The target is a NUDIX domain-containing protein from Actinomycetes, with the sequence: MDPRPTPTPPGSPRVGNASVLLHNDAGAYLLHLRDNLPGIWEPGSWSLPGGGREPGDRSLTETARRELREETGLDLPGLEPFTVETATGTDGSPVLIQIFTARWNGDPATLHLTEGVLLHWFRPEVMPRLRLSPSTLELVHRHAGLPLPTAWPTRPGGQGPA

The starting design is a 68-residue minibinder: SEEEKILAKYDKRAQKFLLPLRKKGGKLLDELEGSGGPDKVSDNAAKKKNKFMKKLNAKKDKELAKLQ

Co-folded model of the target and the binder:
Amino acid sequence: MDPRPTPTPPGSPRVGNASVLLHNDAGAYLLHLRDNLPGIWEPGSWSLPGGGREPGDRSLTETARRELREETGLDLPGLEPFTVETATGTDGSPVLIQIFTARWNGDPATLHLTEGVLLHWFRPEVMPRLRLSPSTLELVHRHAGLPLPTAWPTRPGGQGPA
Amino acid sequence: SEEEKILAKYDKRAQKFLLPLRKKGGKLLDELEGSGGPDKVSDNAAKKKNKFMKKLNAKKDKELAKLQ
């Protein structure tokens, strides 16, 4: 209970982004392959569905629902707050991201995507082989109850951490 | 509107291409045995999407410009 109060420095950003740890009963997580275009954030990386709050969003939950719909075509109830993460914005300043969780057991190959390249279920043990956006592997390990990741090898089970 | 019809038309064309691309990419990722591993699958899928969408968007932009 005592996060010794390192107060948020003055001028710190408010939570203005939301992302979703979407998981299924097989223990896999839904990741979204970002377009590989010059100048965008983390091009060609796998990440959680999500994005920035827009004026029409009444809450970060509504941001998460809107972004999930835009990036995956899903409109799911039952988004539950999980944690707040810090990332670096395109201008180098810190941004805060509310992470939600939700469960879905469908097949992403059937979805109508308007953004991104691919949408796929990954089990945590496969994820070290992927180019991931920052914090994604750590968040998955926290949610799955797994040890925090170290310098994870790109090969599952065959070689220890490099 | 005419703009909405054009946008819907090109969205349908995009999905007709992208859905099979996504299914193939998913199968390859499930196998995890591609020649270059998961990053090669990802890069190839992104490259194919970029090439197709560049051509499709050029056609869409031309049609939208006719509404001017």

The site combines a largely hydrophobic patch of target strands (Leu33, Trp46, Val117, Leu118, His120 and Phe122) with loops carrying Asp35, His112, Arg129 and Arg131. The binder meets it with two helices joined by a short loop. Each variant is compared with the parent, meaning the best design so far. Every statement about binding rests on a prediction, and the structures, like the outcomes, are computed rather than measured.

## Asp11→Asn

In the binder's first helix, Asp11 forms a hydrogen bond with target His112. Replacing it with asparagine leaves predicted affinity about level, and the parent is retained. Asn11 only grazes the histidine, which suggests that neither the bond nor the negative charge contributes much.

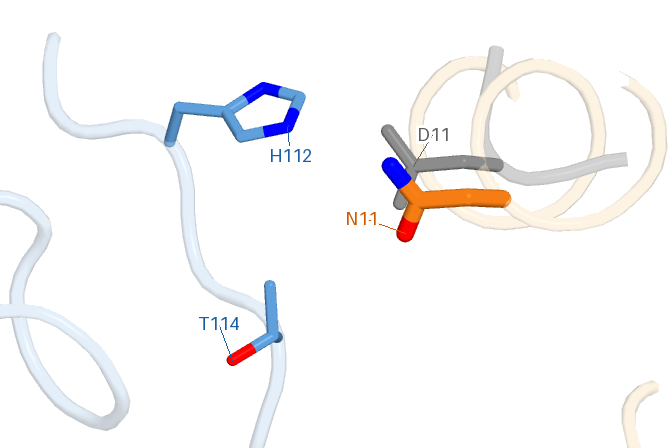
Asp11→Asn beside target His112 and Thr114, with the old side chain in gray, the new one in orange and target residues in blue. Dashes in these pictures mark polar contacts in a single prediction; the text follows the consensus of the predictions, so the two can differ.

## Ser42→Thr

Ser42, in the binder's second helix, rests against target Leu33 and hydrogen-bonds to target Trp46. With threonine here, the variant comes out behind in the prediction. Thr42 touches both residues but lacks the hydrogen bond. Its extra methyl group may make the hydroxyl harder to orient in a confined space.

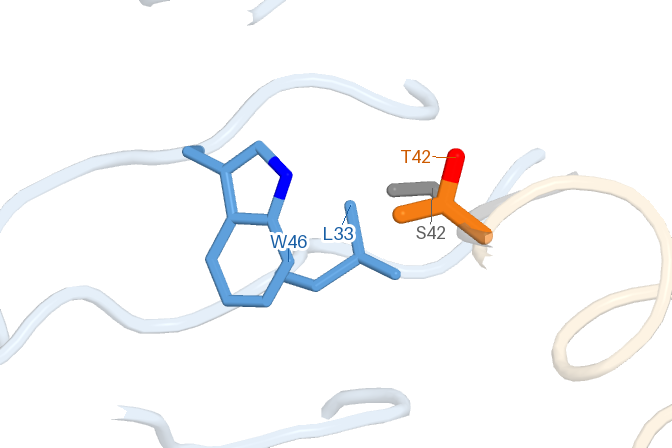
Ser42→Thr with target Leu33 and Trp46.

## Ser42→Asp

Aspartate now replaces the same serine against target Leu33 and Trp46. Predicted affinity falls sharply. The model yields no reliable arrangement of the complex, so new contacts cannot be described. A plausible cause is the cost of stripping water from a carboxylate beside hydrophobic side chains. Both substitutions point to a preference for a small, uncharged residue, and serine stays.

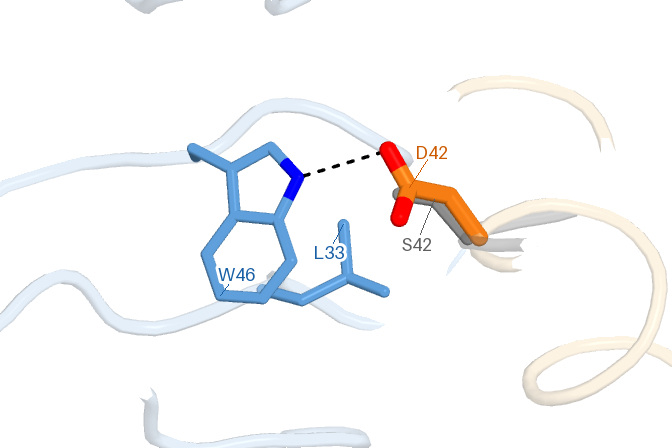
Ser42→Asp with target Leu33 and Trp46.

## Leu18→Ala

Leu18 lies in the binder's first helix and makes no lasting contact with the target. Shortening it to alanine is predicted to destabilize the complex. Ala18 has no steady partner either, but binder Asp11 and Gln15 lose their hydrogen bonds to target His112. The leucine, which is kept, may help position this helix.

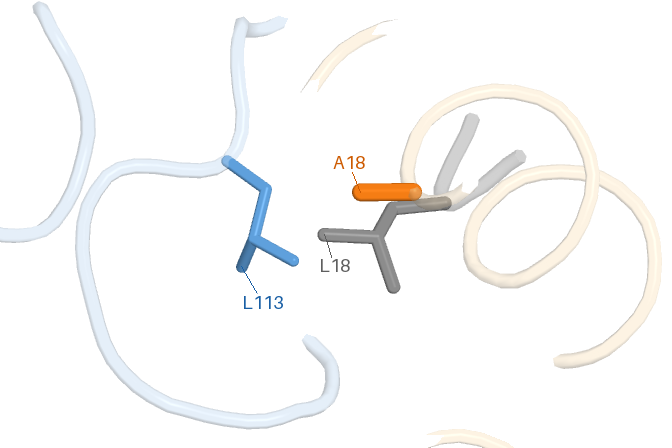
Leu18→Ala with target Leu113.

## Gly37→Met

Gly37, in the binder's loop, has no persistent contact with the target. Methionine here is predicted to be helpful, and the variant becomes the parent. Met37 makes no steady contact of its own, but the backbone of binder Gly36 gains a hydrogen bond to target Arg129. Replacing a flexible glycine may favor a loop shape that suits the site.

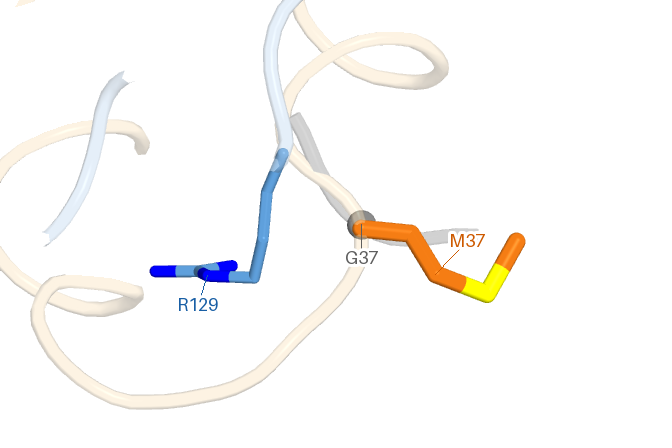
Gly37→Met with target Arg129.

## Leu29→Ile

In the new parent, Leu29 of the first helix lies against target Trp46 and His120. Changing it to isoleucine lowers predicted affinity, so the mutation is dropped. Ile29 keeps these contacts and adds target Phe122, while binder Glu33 reaches target Val126 and forms a backbone hydrogen bond to target Arg129. These gains do not explain the loss, though isoleucine's branch near the backbone may suit the helix less well.

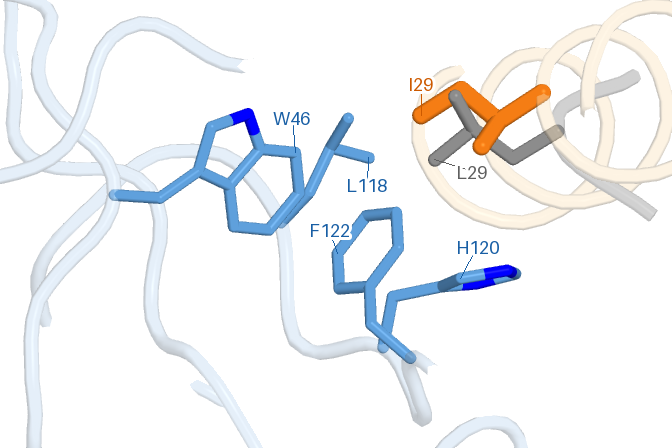
Leu29→Ile among target Trp46, Leu118, His120 and Phe122.

## Asp39→Ile

Early in the binder's second helix, Asp39 touches target Leu130 and Arg131 and hydrogen-bonds to the latter's backbone. The isoleucine variant comes out far behind in the prediction. Ile39 sits against target Arg129 and Leu130, with a backbone-to-backbone bond to Arg129.

Contacts shift elsewhere too. Binder Leu32 and Glu33 gain interactions, whereas binder Arg22, Gly36 and Pro38 lose links to target Gly116, Arg129 and Leu130, respectively. The aspartate probably holds the binder in register through a polar interaction that a hydrocarbon side chain cannot supply.

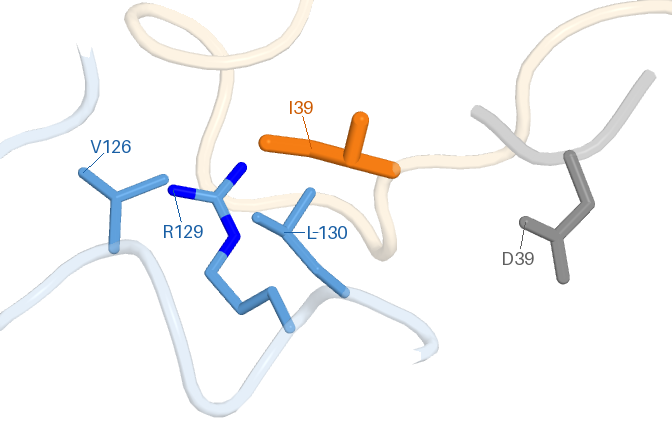
Asp39→Ile with target Val126, Arg129 and Leu130, the old binder superimposed on the new pose.

## Asp30→Trp

From the binder's first helix, Asp30 hydrogen-bonds to target His120. Tryptophan is predicted to be harmless, though it offers no clear gain and is not adopted. Trp30 leans on the histidine, and binder Glu33 picks up contact with target Val126. The added packing may offset the missing bond.

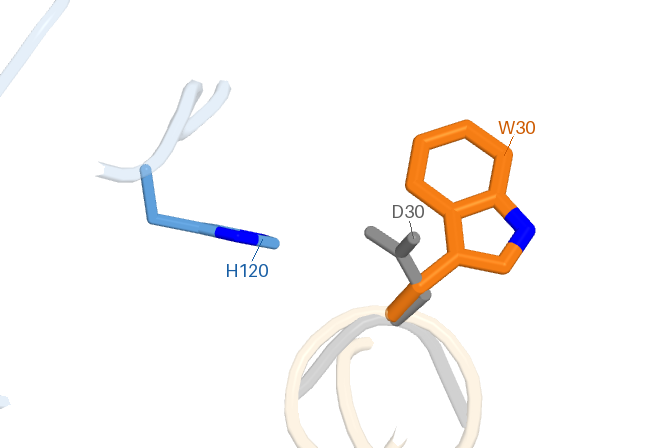
Asp30→Trp beside target His120.

## Leu29→Glu

Glutamate takes the place of binder Leu29 against target Trp46 and His120. The mutation is predicted to destabilize the complex severely. Glu29 touches His120 and bonds to it through its own backbone, but leaves Trp46. Binder Arg22 and Asp30 lose hydrogen bonds to the target, while binder Leu32 gains contacts. A charge is probably a poor cover for this aromatic surface, and the isoleucine result suggests that shape matters as well.

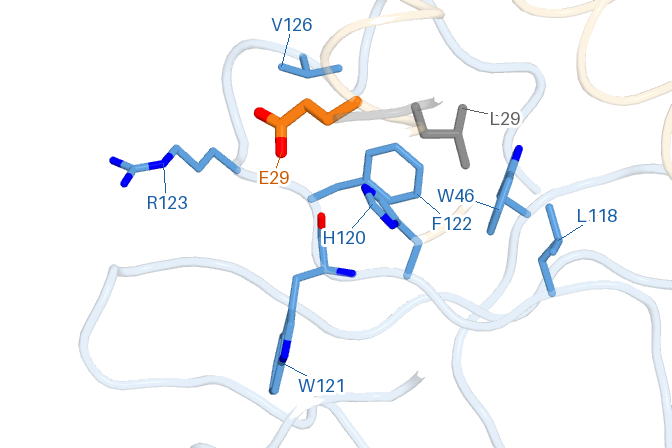
Leu29→Glu with target residues including Trp46, Leu118, His120 and Phe122.

## Gly34→Lys

Gly34, in the binder's loop, just brushes target Val126 and Arg129. With lysine in its place, predicted affinity drops steeply. Lys34 hardly meets Arg129, and binder Lys49 loses its packing against target Gly116, although binder Glu33 gains contacts. The loop may need a backbone conformation that glycine adopts easily, or the positive charge may be unwelcome near an arginine.

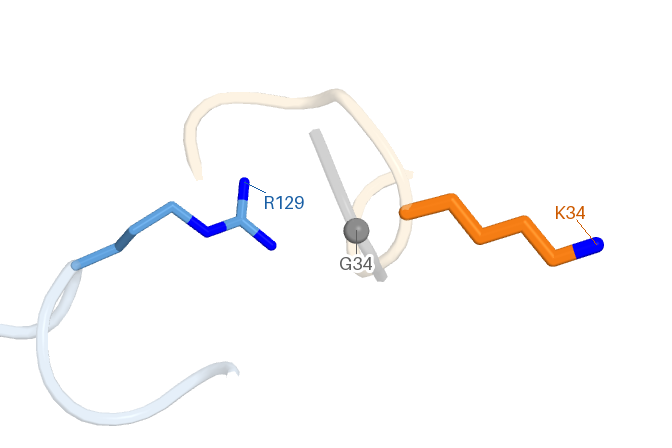
Gly34→Lys near target Arg129.

## Ala46→Gly

The methyl group of Ala46, in the binder's second helix, rests on target Val117. Removing it makes little difference in the prediction, and the parent stands. Gly46 retains only a faint contact with the valine, so this small piece of packing appears dispensable.

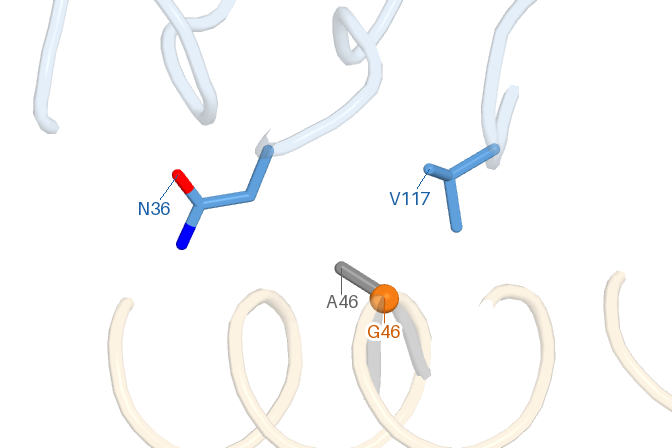
Ala46→Gly with target Asn36 and Val117.

## Lys49→Gln

Further along that helix, Lys49 forms a salt bridge with target Asp35, hydrogen-bonds to the backbone of target Gly116, and lies against Gly116 and Val117. Glutamine is predicted to be harmful. Gln49 preserves the hydrogen bond and the valine contact but loses the salt bridge and the packing on Gly116. The missing charge pair is the likeliest cause, and lysine remains.

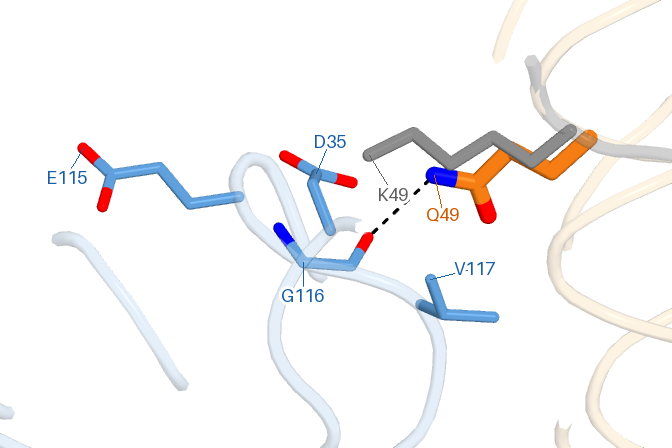
Lys49→Gln with target Asp35, Glu115, Gly116 and Val117.

## Gln15→Glu

Gln15, in the binder's first helix, touches target His112 and hydrogen-bonds to the backbone of target Leu113. The glutamate variant comes out roughly even in the prediction and is not carried forward. Glu15 stays against His112 and now bonds to it instead of Leu113, apparently trading one polar interaction for another of similar value.

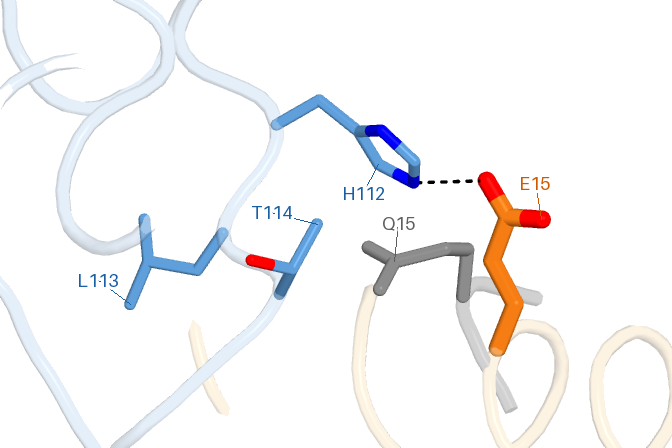
Gln15→Glu with target His112, Leu113 and Thr114.

## Leu19→Lys

One helical turn on, binder Leu19 makes only glancing contact with target Ala109 and Leu111. Predicted affinity rises when it becomes lysine, giving a new parent that also carries Met37. Lys19 merely skims Leu111, so direct contacts do not account for the gain. A charged side chain may simply be better suited to the edge of the interface.

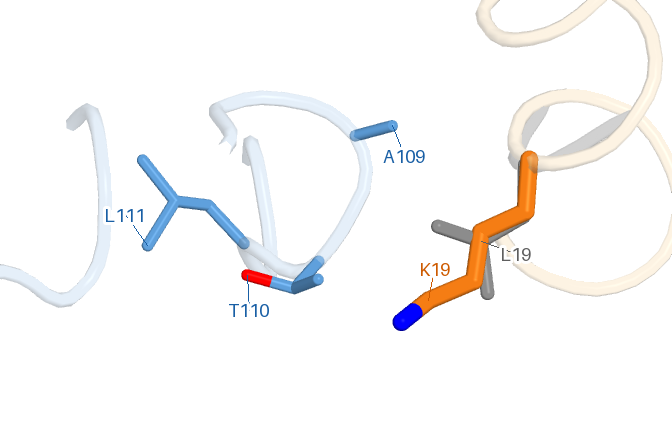
Leu19→Lys near target Ala109, Thr110 and Leu111.

## Gly25→Thr

Gly25, in the binder's first helix, scarcely reaches target Leu118. Threonine is predicted to stabilize the complex and joins Lys19 and Met37 in the parent. Thr25 now packs against the leucine, although the backbones of binder Ser35 and Gly36 lose their hydrogen bonds to target Arg129. Filling the space over the hydrophobic strand seems to outweigh those losses.

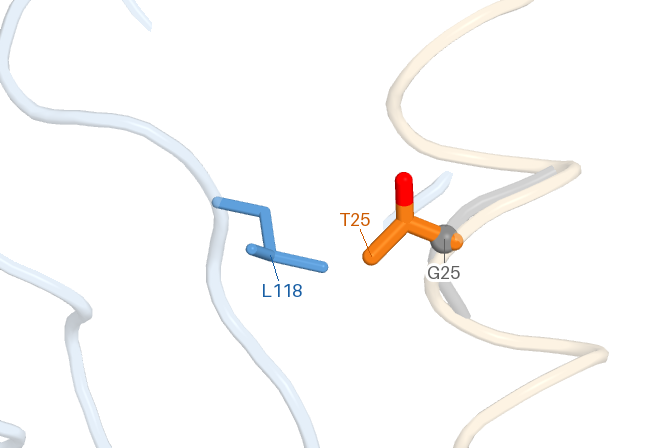
Gly25→Thr beside target Leu118.

## Asn50→Met

In this parent, Asn50 of the second helix lightly touches target Leu37. Methionine leaves predicted affinity essentially unchanged and is not retained. Met50 settles against target Asn36, a peripheral contact that appears to add little.

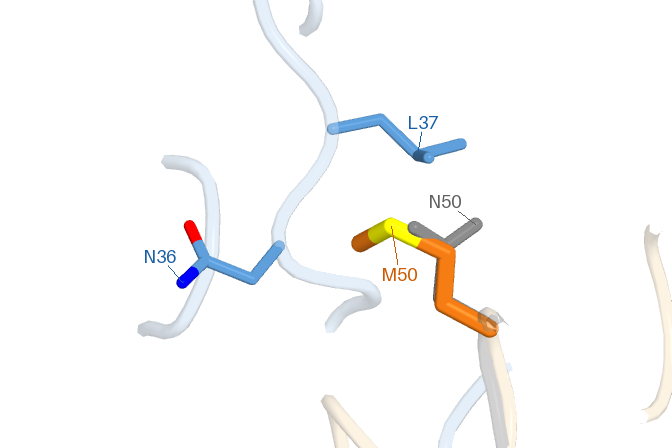
Asn50→Met with target Asn36 and Leu37.

## Pro38→Met

At the start of the binder's second helix, Pro38 lies against target Arg129 and Leu130. Methionine is predicted to be neither helpful nor harmful, so proline stays. Met38 keeps both contacts and extends to target Val126, as does binder Glu33. Binder Ser42 regains a hydrogen bond to target Trp46, while binder Lys49 loses its bond to the backbone of target Gly116. These changes may roughly cancel.

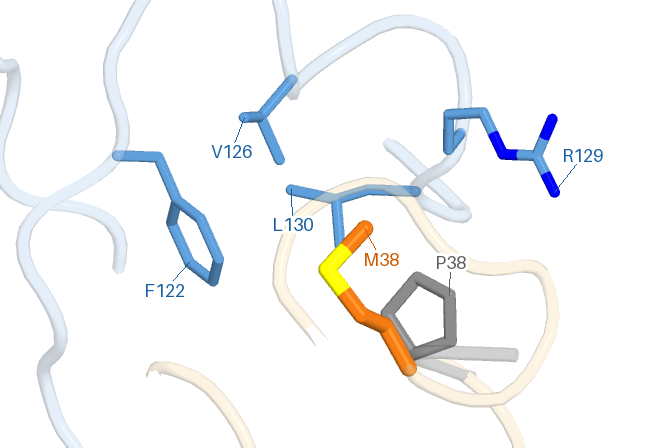
Pro38→Met with target Phe122, Val126, Arg129 and Leu130.

## The resulting design

The best design overall carries Leu19→Lys/Gly25→Thr/Gly37→Met: SEEEKILAKYDKRAQKFLKPLRKKTGKLLDELEGSGMPDKVSDNAAKKKNKFMKKLNAKKDKELAKLQ

It comes out far ahead of the starting design in the prediction, and its interface is modelled with confidence. Each mutation improves the prediction when added to its own parent, yet only Thr25 packs steadily against the target.

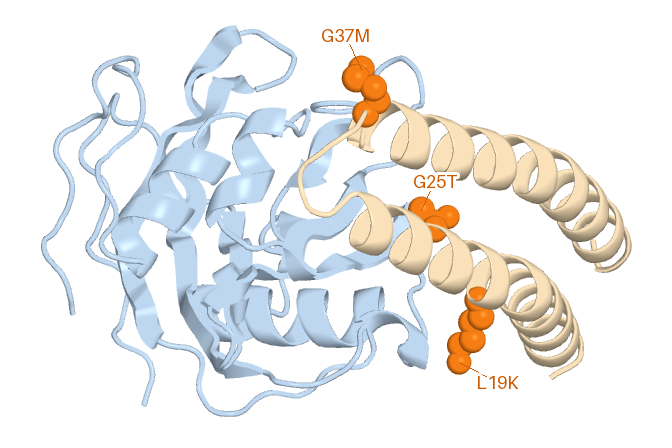
The whole final complex, with the target in pale blue, the binder in pale orange and side chains that differ from the start as orange spheres.

The predictions favor a binder that covers the target's strands with closely fitting, uncharged side chains: leucine at position 29 against Trp46 and His120, threonine at 25 against Leu118, and a small serine at 42 against Leu33 and Trp46. Polar anchors surround this patch. Binder Asp39 bonds to the backbone of target Arg131, and binder Lys49 pairs with target Asp35. Binder Arg22 also bonds to the target backbone at Leu113, Gly116 and Val117, and binder Asp43 pairs with target Arg131, although no variant tests either position directly.

Among the binder's supporting positions, the predictions prefer leucine at 18, lysine at 19, glycine at 34 and methionine at 37, while positions 11, 15, 30, 38, 46 and 50 tolerate the substitution tried at each. The changes they most strongly disfavor are an acidic residue at 29 or 42, isoleucine at 39 and lysine at 34. Even conservative branching at 29 or 42, or loss of the charge at 49, carries a predicted cost, and additional contacts alone do not ensure a better modelled complex.